# Reading a nanobody interface on a HIT domain-containing protein

A proline sits in a loop of the target, a HIT domain-containing protein from the Terrabacteria group, and the starting nanobody gathers a phenylalanine, a tryptophan and a methionine around its ring. The rest of the site is mostly loops, with a few helical residues.

Target sequence: MDNCIFCKIISGDIPSSVLYEDEAFKVIMDISPAAKGHAIIIPKKHFANLFELEDDFANKLLIVAKKVAKAMKKELECDGINLLQNNGEAAGQSVFHIHFHLIPRYHDDKVKITWTPGQYKDGEAKELADKIARHIS

Starting nanobody sequence: QVQLQESGGGLVQAGGSLRLSCAASGFTYDPLYMGWYRQAPGKEREFVAWISNDGYIMYADSVKGRFTISRDNAKNTVYLQMNSLKPEDTAVYYCARYELYRYELSDYWGQGTQVTVSS

Here is the predicted structure of the unmutated complex.
Amino acid sequence: MDNCIFCKIISGDIPSSVLYEDEAFKVIMDISPAAKGHAIIIPKKHFANLFELEDDFANKLLIVAKKVAKAMKKELECDGINLLQNNGEAAGQSVFHIHFHLIPRYHDDKVKITWTPGQYKDGEAKELADKIARHIS
Amino acid sequence: QVQLQESGGGLVQAGGSLRLSCAASGFTYDPLYMGWYRQAPGKEREFVAWISNDGYIMYADSVKGRFTISRDNAKNTVYLQMNSLKPEDTAVYYCARYELYRYELSDYWGQGTQVTVSS
Repeated sequence: MDNCIFCKIISGDIPSSVLYEDEAFKVIMDISPAAKGHAIIIPKKHFANLFELEDDFANKLLIVAKKVAKAMKKELECDGINLLQNNGEAAGQSVFHIHFHLIPRYHDDKVKITWTPGQYKDGEAKELADKIARHIS
Repeated sequence: QVQLQESGGGLVQAGGSLRLSCAASGFTYDPLYMGWYRQAPGKEREFVAWISNDGYIMYADSVKGRFTISRDNAKNTVYLQMNSLKPEDTAVYYCARYELYRYELSDYWGQGTQVTVSS
């Protein structure tokens, strides 16, 4: 798509630092990284989010993520790695071409990926699970 | 409307230097990046160099070490210093500006300036 930065990166119209590429995905360095080594996995076909992602791409994603994460762990000797994907503006998605972050983590780093735990009343978690499950096809 | 004005092209002998300038006007938004592309006769346009709004710089491998991109934010101008020029650098050089606003990418291009490197 002409107005999508990731489509232009896939086509080569916009340059990037590529660390892995196959027929389905291109993996690039984030130029505004959360931590040095922050990589982004981008499918070569335009899907806005997880709901639009075709099964063929979904089936291949974790294999690519695993390959890249292993190489990242080896080179950076990081203490952990986040695999993060956001759907919708409320979840922090700012480019509507689906992409998966691999973020190296170190003890006491400055990256903030946290939440305040909530609580359920008795039976509430099971009731909600049943309601959600009815929509799974 | 966004306008980009290139200058500084011309004819130069191999081994020589040129400095290209690109002045931007008419924009409302900060650039995602600005930079230079080139197109030689019979070839597709190719990336040369760019600088992001945060100052991150990339070069094509073919020009790394010979070309330097810089900018003057007060003048909204991006420069390309081209040293150790080779005949293969002969091309029309285009200034490009990319802007990202509300998830939509817009690109703007200058008219191009000819660089000819004689052997």

All structures and binding effects here are predicted rather than measured, and they may be mistaken. Each mutant makes one swap in the working design, the best binder so far. CDR1, CDR2 and CDR3 are the nanobody's variable loops, and the framework is the scaffold that carries them.

## 1. W50Q

The first mutant modeled is W50Q, and it appears to leave binding about the same. In CDR2, W50 rests against the target's P15, the proline in that loop, and I31. Glutamine keeps the P15 contact but loses I31, while the binder's Y33 picks up the target's I5. The large indole ring therefore seems dispensable. With no gain, the starting nanobody remains the working design.

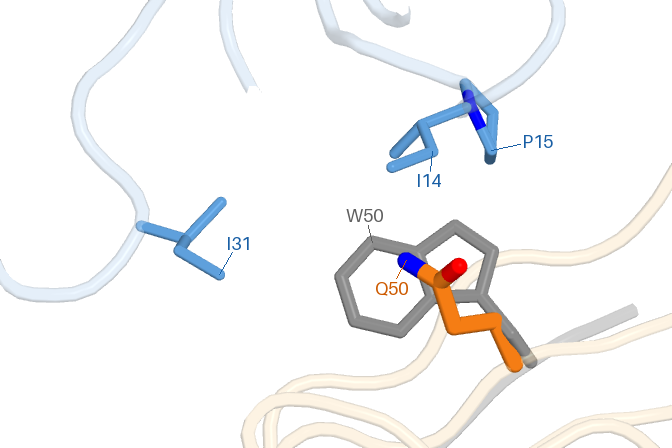
W50Q is shown with the old side chain in gray, the new one in orange and target residues I14, P15 and I31 in blue. Each close-up shows one of several predicted models, with close polar atoms joined by dashes; the text follows the consensus of the predictions, so the two can differ.

## 2. M58Y

In the M58Y mutant, the binder's predicted hold on the target is weaker. M58, also in CDR2, lies against the target's P15 and S16. With tyrosine, the complex cannot be placed reliably, so there are no new contacts to read. A rigid ring may fit poorly where a flexible methionine can follow the loop's shape. M58 stays.

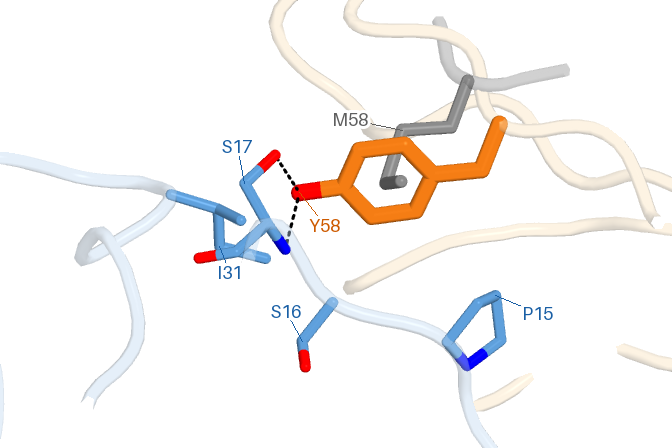
M58Y is shown beside target residues P15, S16, S17 and I31.

## 3. M58Q

With M58Q, predicted binding weakens, and again no dependable pose emerges. Glutamine is close to methionine in length and flexibility, so bulk alone cannot explain both results. A reasonable inference is that the surface at the target's P15 and S16 prefers a side chain that is both pliable and nonpolar. The working design keeps methionine.

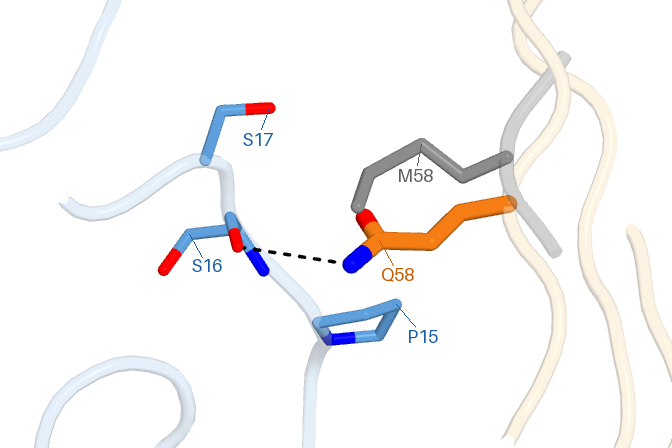
M58Q is shown with target residues P15, S16 and S17.

## 4. Y103T

The Y103T swap leads to a predicted loss of affinity. Y103, in CDR3, hydrogen bonds to the target's helical E89 and lies against that residue, S94 and F96. The threonine mutant gives no trustworthy pose, which leaves open whether the cause is the missing tyrosine or something about threonine itself. The swap is set aside.

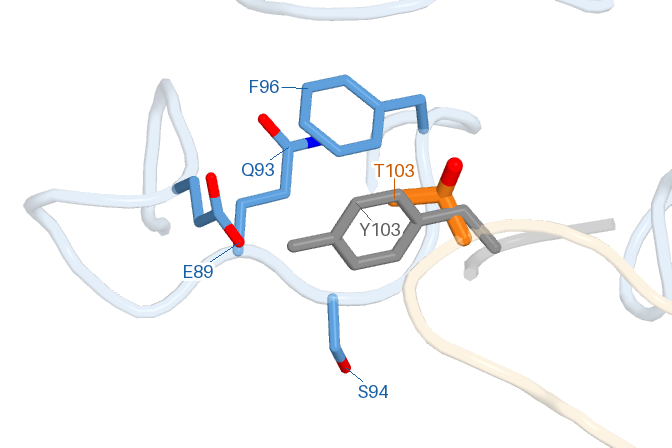
Y103T is shown among target residues E89, Q93, S94 and F96.

## 5. W50Y

The W50Y mutant brings no real gain or loss in predicted binding. Like glutamine, tyrosine stays on the target's P15 and gives up tryptophan's contact with I31. An amide and two different aromatic side chains fare alike here, suggesting that aromaticity offers little advantage. The working design is unchanged.

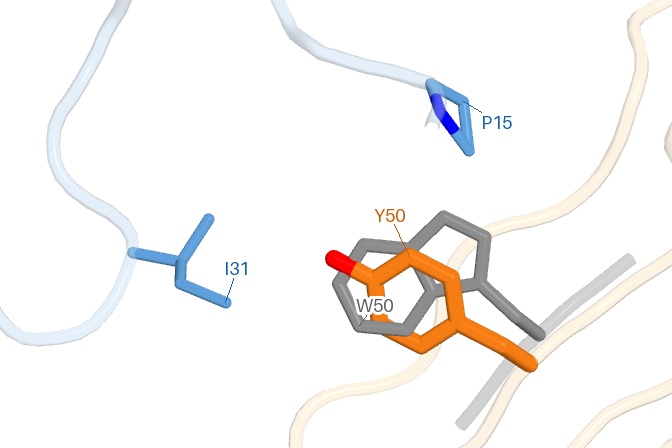
W50Y is shown next to target residues P15 and I31.

## 6. Y33L

Here the modeled swap is Y33L, and it appears to enhance binding. Y33, in CDR1, presses against the target's I14, whereas leucine only grazes it in this model. A lighter contact does not by itself explain the gain. Possibly the smaller aliphatic side chain suits the isoleucine while letting the surrounding interface settle. Y33L enters the working design.

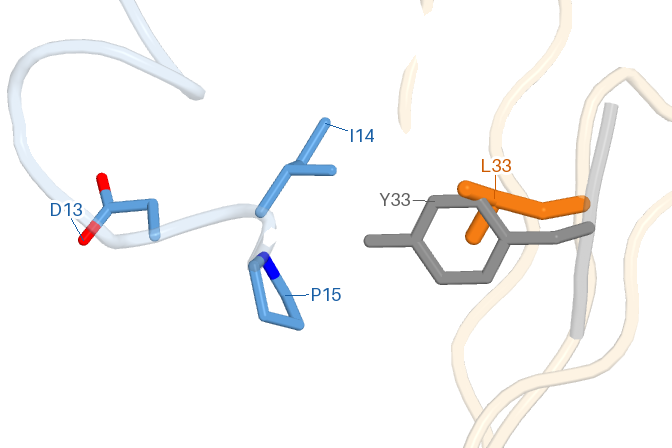
Y33L is shown alongside target residues D13, I14 and P15.

## 7. Y103A

In the Y103A mutant, the binder's computed hold is essentially unchanged. Alanine retains contact with the target's F96 but loses S94 and E89, hydrogen bond included. This argues against blaming the threonine result simply on lost tyrosine contacts. Threonine's branched, polar side chain may be awkward here, although that mutant also lacks Y33L, so the comparison is imperfect. Y103 stays.

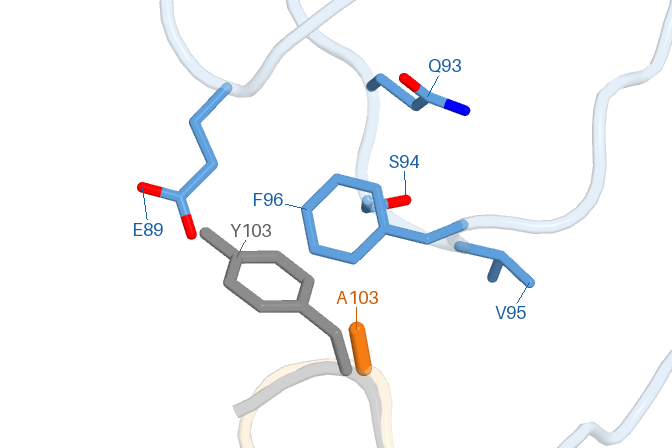
Y103A is shown with target residues E89, Q93, S94, V95 and F96.

## 8. D54N

With D54N, predicted binding improves. D54, in CDR2, hydrogen bonds to the target's S32. Asparagine preserves that bond and adds one to the backbone of the target's I31.

The two side chains are nearly the same shape, but a charged aspartate can only accept hydrogen bonds, while asparagine can also donate one to a backbone carbonyl. That ability, perhaps with a lower cost of shedding water, plausibly accounts for the gain. D54N joins Y33L in the working design.

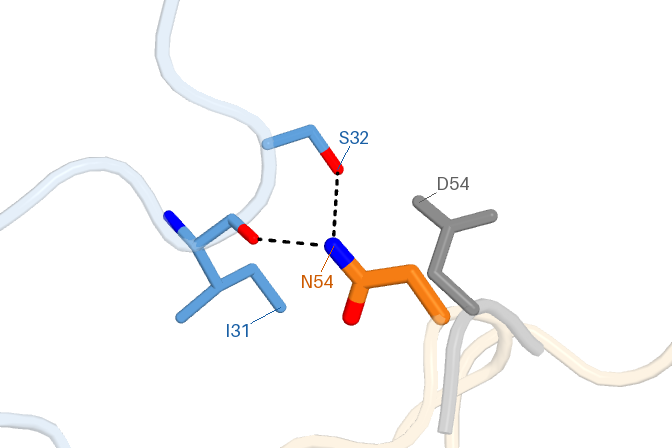
D54N is shown beside target residues I31 and S32.

## 9. Y103R

The Y103R swap leaves predicted affinity about level. Arginine covers the target's E89, S94 and F96 as tyrosine does, forms a salt bridge with E89 and hydrogen bonds to the backbone of Q93. These interactions look attractive, but the cost of desolvating and ordering a long, charged side chain may cancel them. The swap is not carried forward.

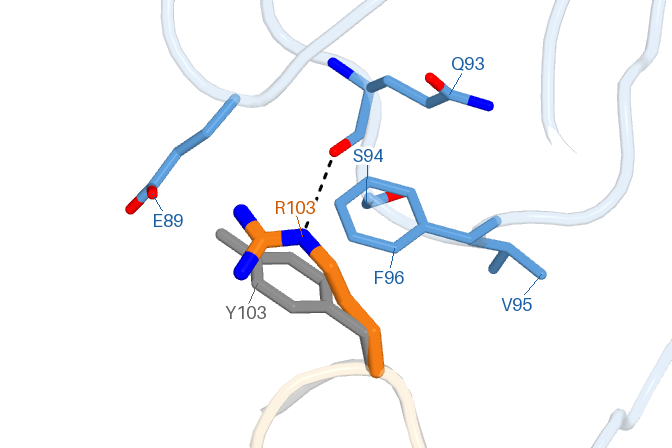
Y103R is shown among target residues E89, Q93, S94, V95 and F96.

## 10. L105N

The L105N mutant is one to drop, as it is predicted to bind worse. L105, in CDR3, makes a backbone-to-backbone hydrogen bond with the target's N3 and nestles against N3, C4, I5 and K8. Asparagine still bonds to the N3 backbone but no longer packs against K8, which now forms a salt bridge with the binder's D107. That pairing apparently cannot make up for placing a polar amide where leucine covers I5 and, probably, the hydrocarbon stem of K8.

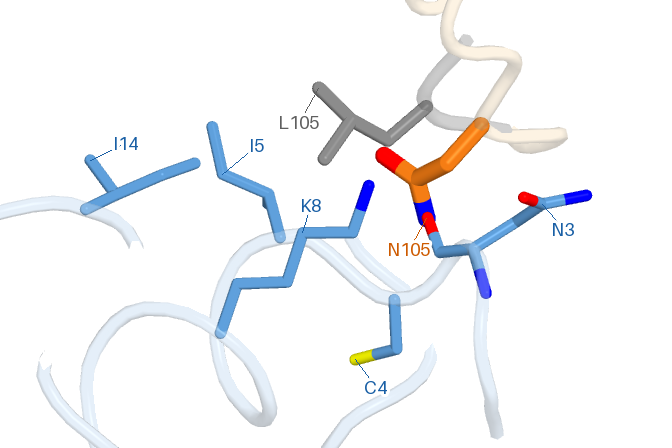
L105N is shown with target residues N3, C4, I5, K8 and I14.

## 11. L100M

The swap modeled in this case is L100M, and it appears to strengthen binding. L100, in CDR3, has no consistent contact with the target, while methionine just brushes the target's S94 and V95. Its longer, unbranched chain may reach surface that leucine cannot, though such faint contacts are only a partial explanation. L100M is added to the working design.

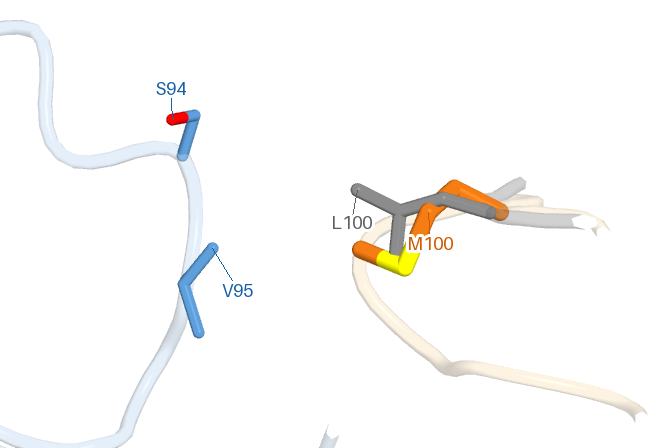
L100M is shown near target residues S94 and V95.

## 12. W50I

In the W50I mutant, the binder's predicted hold is stronger. Isoleucine keeps the target's P15 and loses I31, and the binder's M100 now settles against the target's I5.

Glutamine and tyrosine keep the same P15 contact without a gain, so merely removing tryptophan seems insufficient. A compact, wholly nonpolar side chain may suit the proline ring better. However, those mutants lack Y33L, D54N and L100M, so the changed surroundings could also matter. W50I is carried forward.

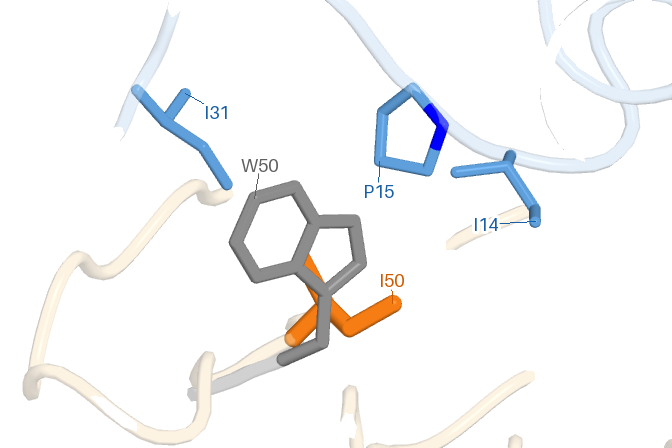
W50I is shown beside target residues I14, P15 and I31.

## 13. E104Y

With E104Y, predicted binding holds steady. E104, in CDR3, leans on the target's N3, and tyrosine does the same. Trading a negative charge for an aromatic ring has little effect, suggesting that this contact is not chemically selective. The working design retains E104.

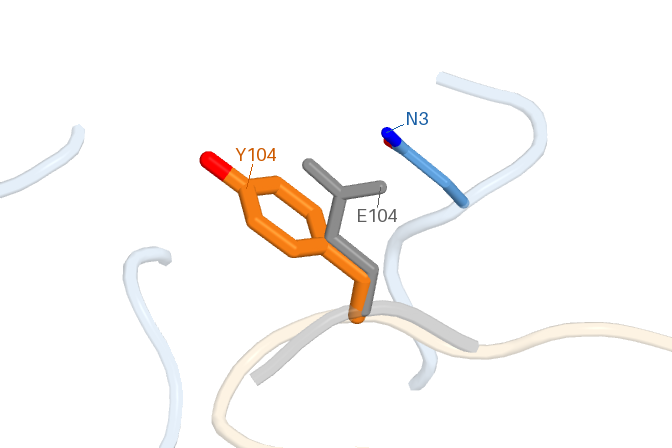
E104Y is shown next to target residue N3.

## 14. L105N

The L105N swap, now made alongside L100M and W50I, leads to a large predicted loss of affinity. As before, asparagine bonds to the target's N3 backbone and touches N3, C4 and I5, but loses K8. This time the binder's M100 also shifts from the target's I5 to S94 and V95, and E104 loses the target's N3, although the binder's L32 gains contact with I5.

Leucine may therefore help position the neighboring stretch of CDR3, which could explain the heavier penalty. L105 stays.

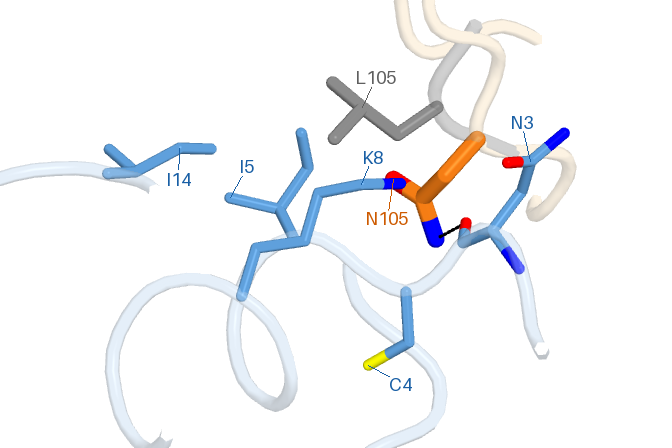
L105N is shown among target residues N3, C4, I5, K8 and I14.

## 15. L33W

The L33W mutant is discarded, with weaker binding expected. In the working design, L33 sits against the target's I14. Tryptophan keeps that contact and also reaches the target's I31, yet the extra reach does not pay. Leucine outperforms both tyrosine and tryptophan here, which suggests that a large ring crowds this part of the interface.

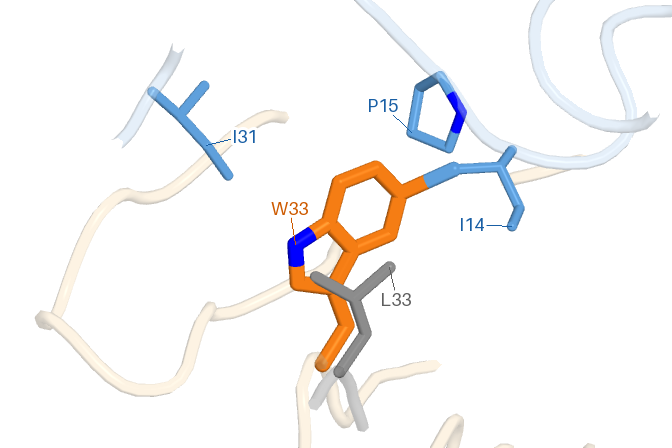
L33W is shown with target residues I14, P15 and I31.

## 16. E104H

This mutant models E104H, which appears to leave binding unaffected. Histidine rests on the target's N3 as glutamate does and adds a hydrogen bond to it. Such a bond may simply replace one made with water, for little net benefit. Glutamate, tyrosine and histidine all fare alike, and E104 remains.

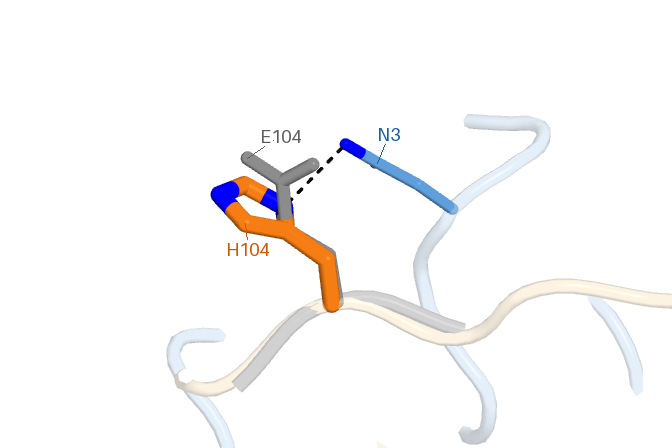
E104H is shown beside target residue N3.

## What this target wants from a binder

The best design of the series carries Y33L, W50I, D54N and L100M. It is predicted to bind far better than the starting nanobody, and its interface is modeled with confidence.

Final nanobody sequence: QVQLQESGGGLVQAGGSLRLSCAASGFTYDPLLMGWYRQAPGKEREFVAIISNNGYIMYADSVKGRFTISRDNAKNTVYLQMNSLKPEDTAVYYCARYEMYRYELSDYWGQGTQVTVSS

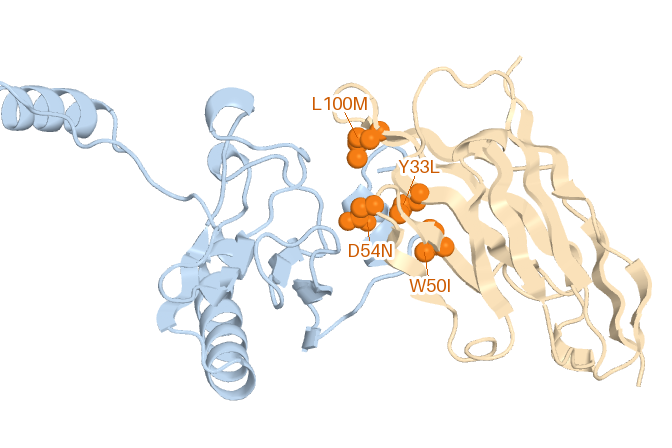
The whole final complex is shown with the target in pale blue, the binder in pale orange and the side chains that differ from the start as orange spheres.

The predictions favor nonpolar side chains of moderate size along the target's I14 to S16 loop: the binder's L33 on I14, I50 on P15, and a flexible M58 across P15 and S16. Near the target's N terminus, they favor leucine at binder position 105, covering N3, C4, I5 and K8, with methionine at 100 reaching I5. At binder position 54 they favor a neutral amide that can hydrogen bond to both the target's S32 and the backbone of I31.

Several binder aromatics complete the interface, though no swap tests them. Y37 bonds to the backbone of the target's D13, F47 lies on P15, Y56 meets S17 and I31, and Y98 spans K8 and I14.

Binder position 104 accepts each residue tried, and 103 accepts tyrosine, alanine or arginine, with no predicted reward for extra polar bonds at either. The predictions disfavor large aromatics at 33, tyrosine or glutamine at 58, threonine at 103 and, most strongly, asparagine in place of the leucine at 105.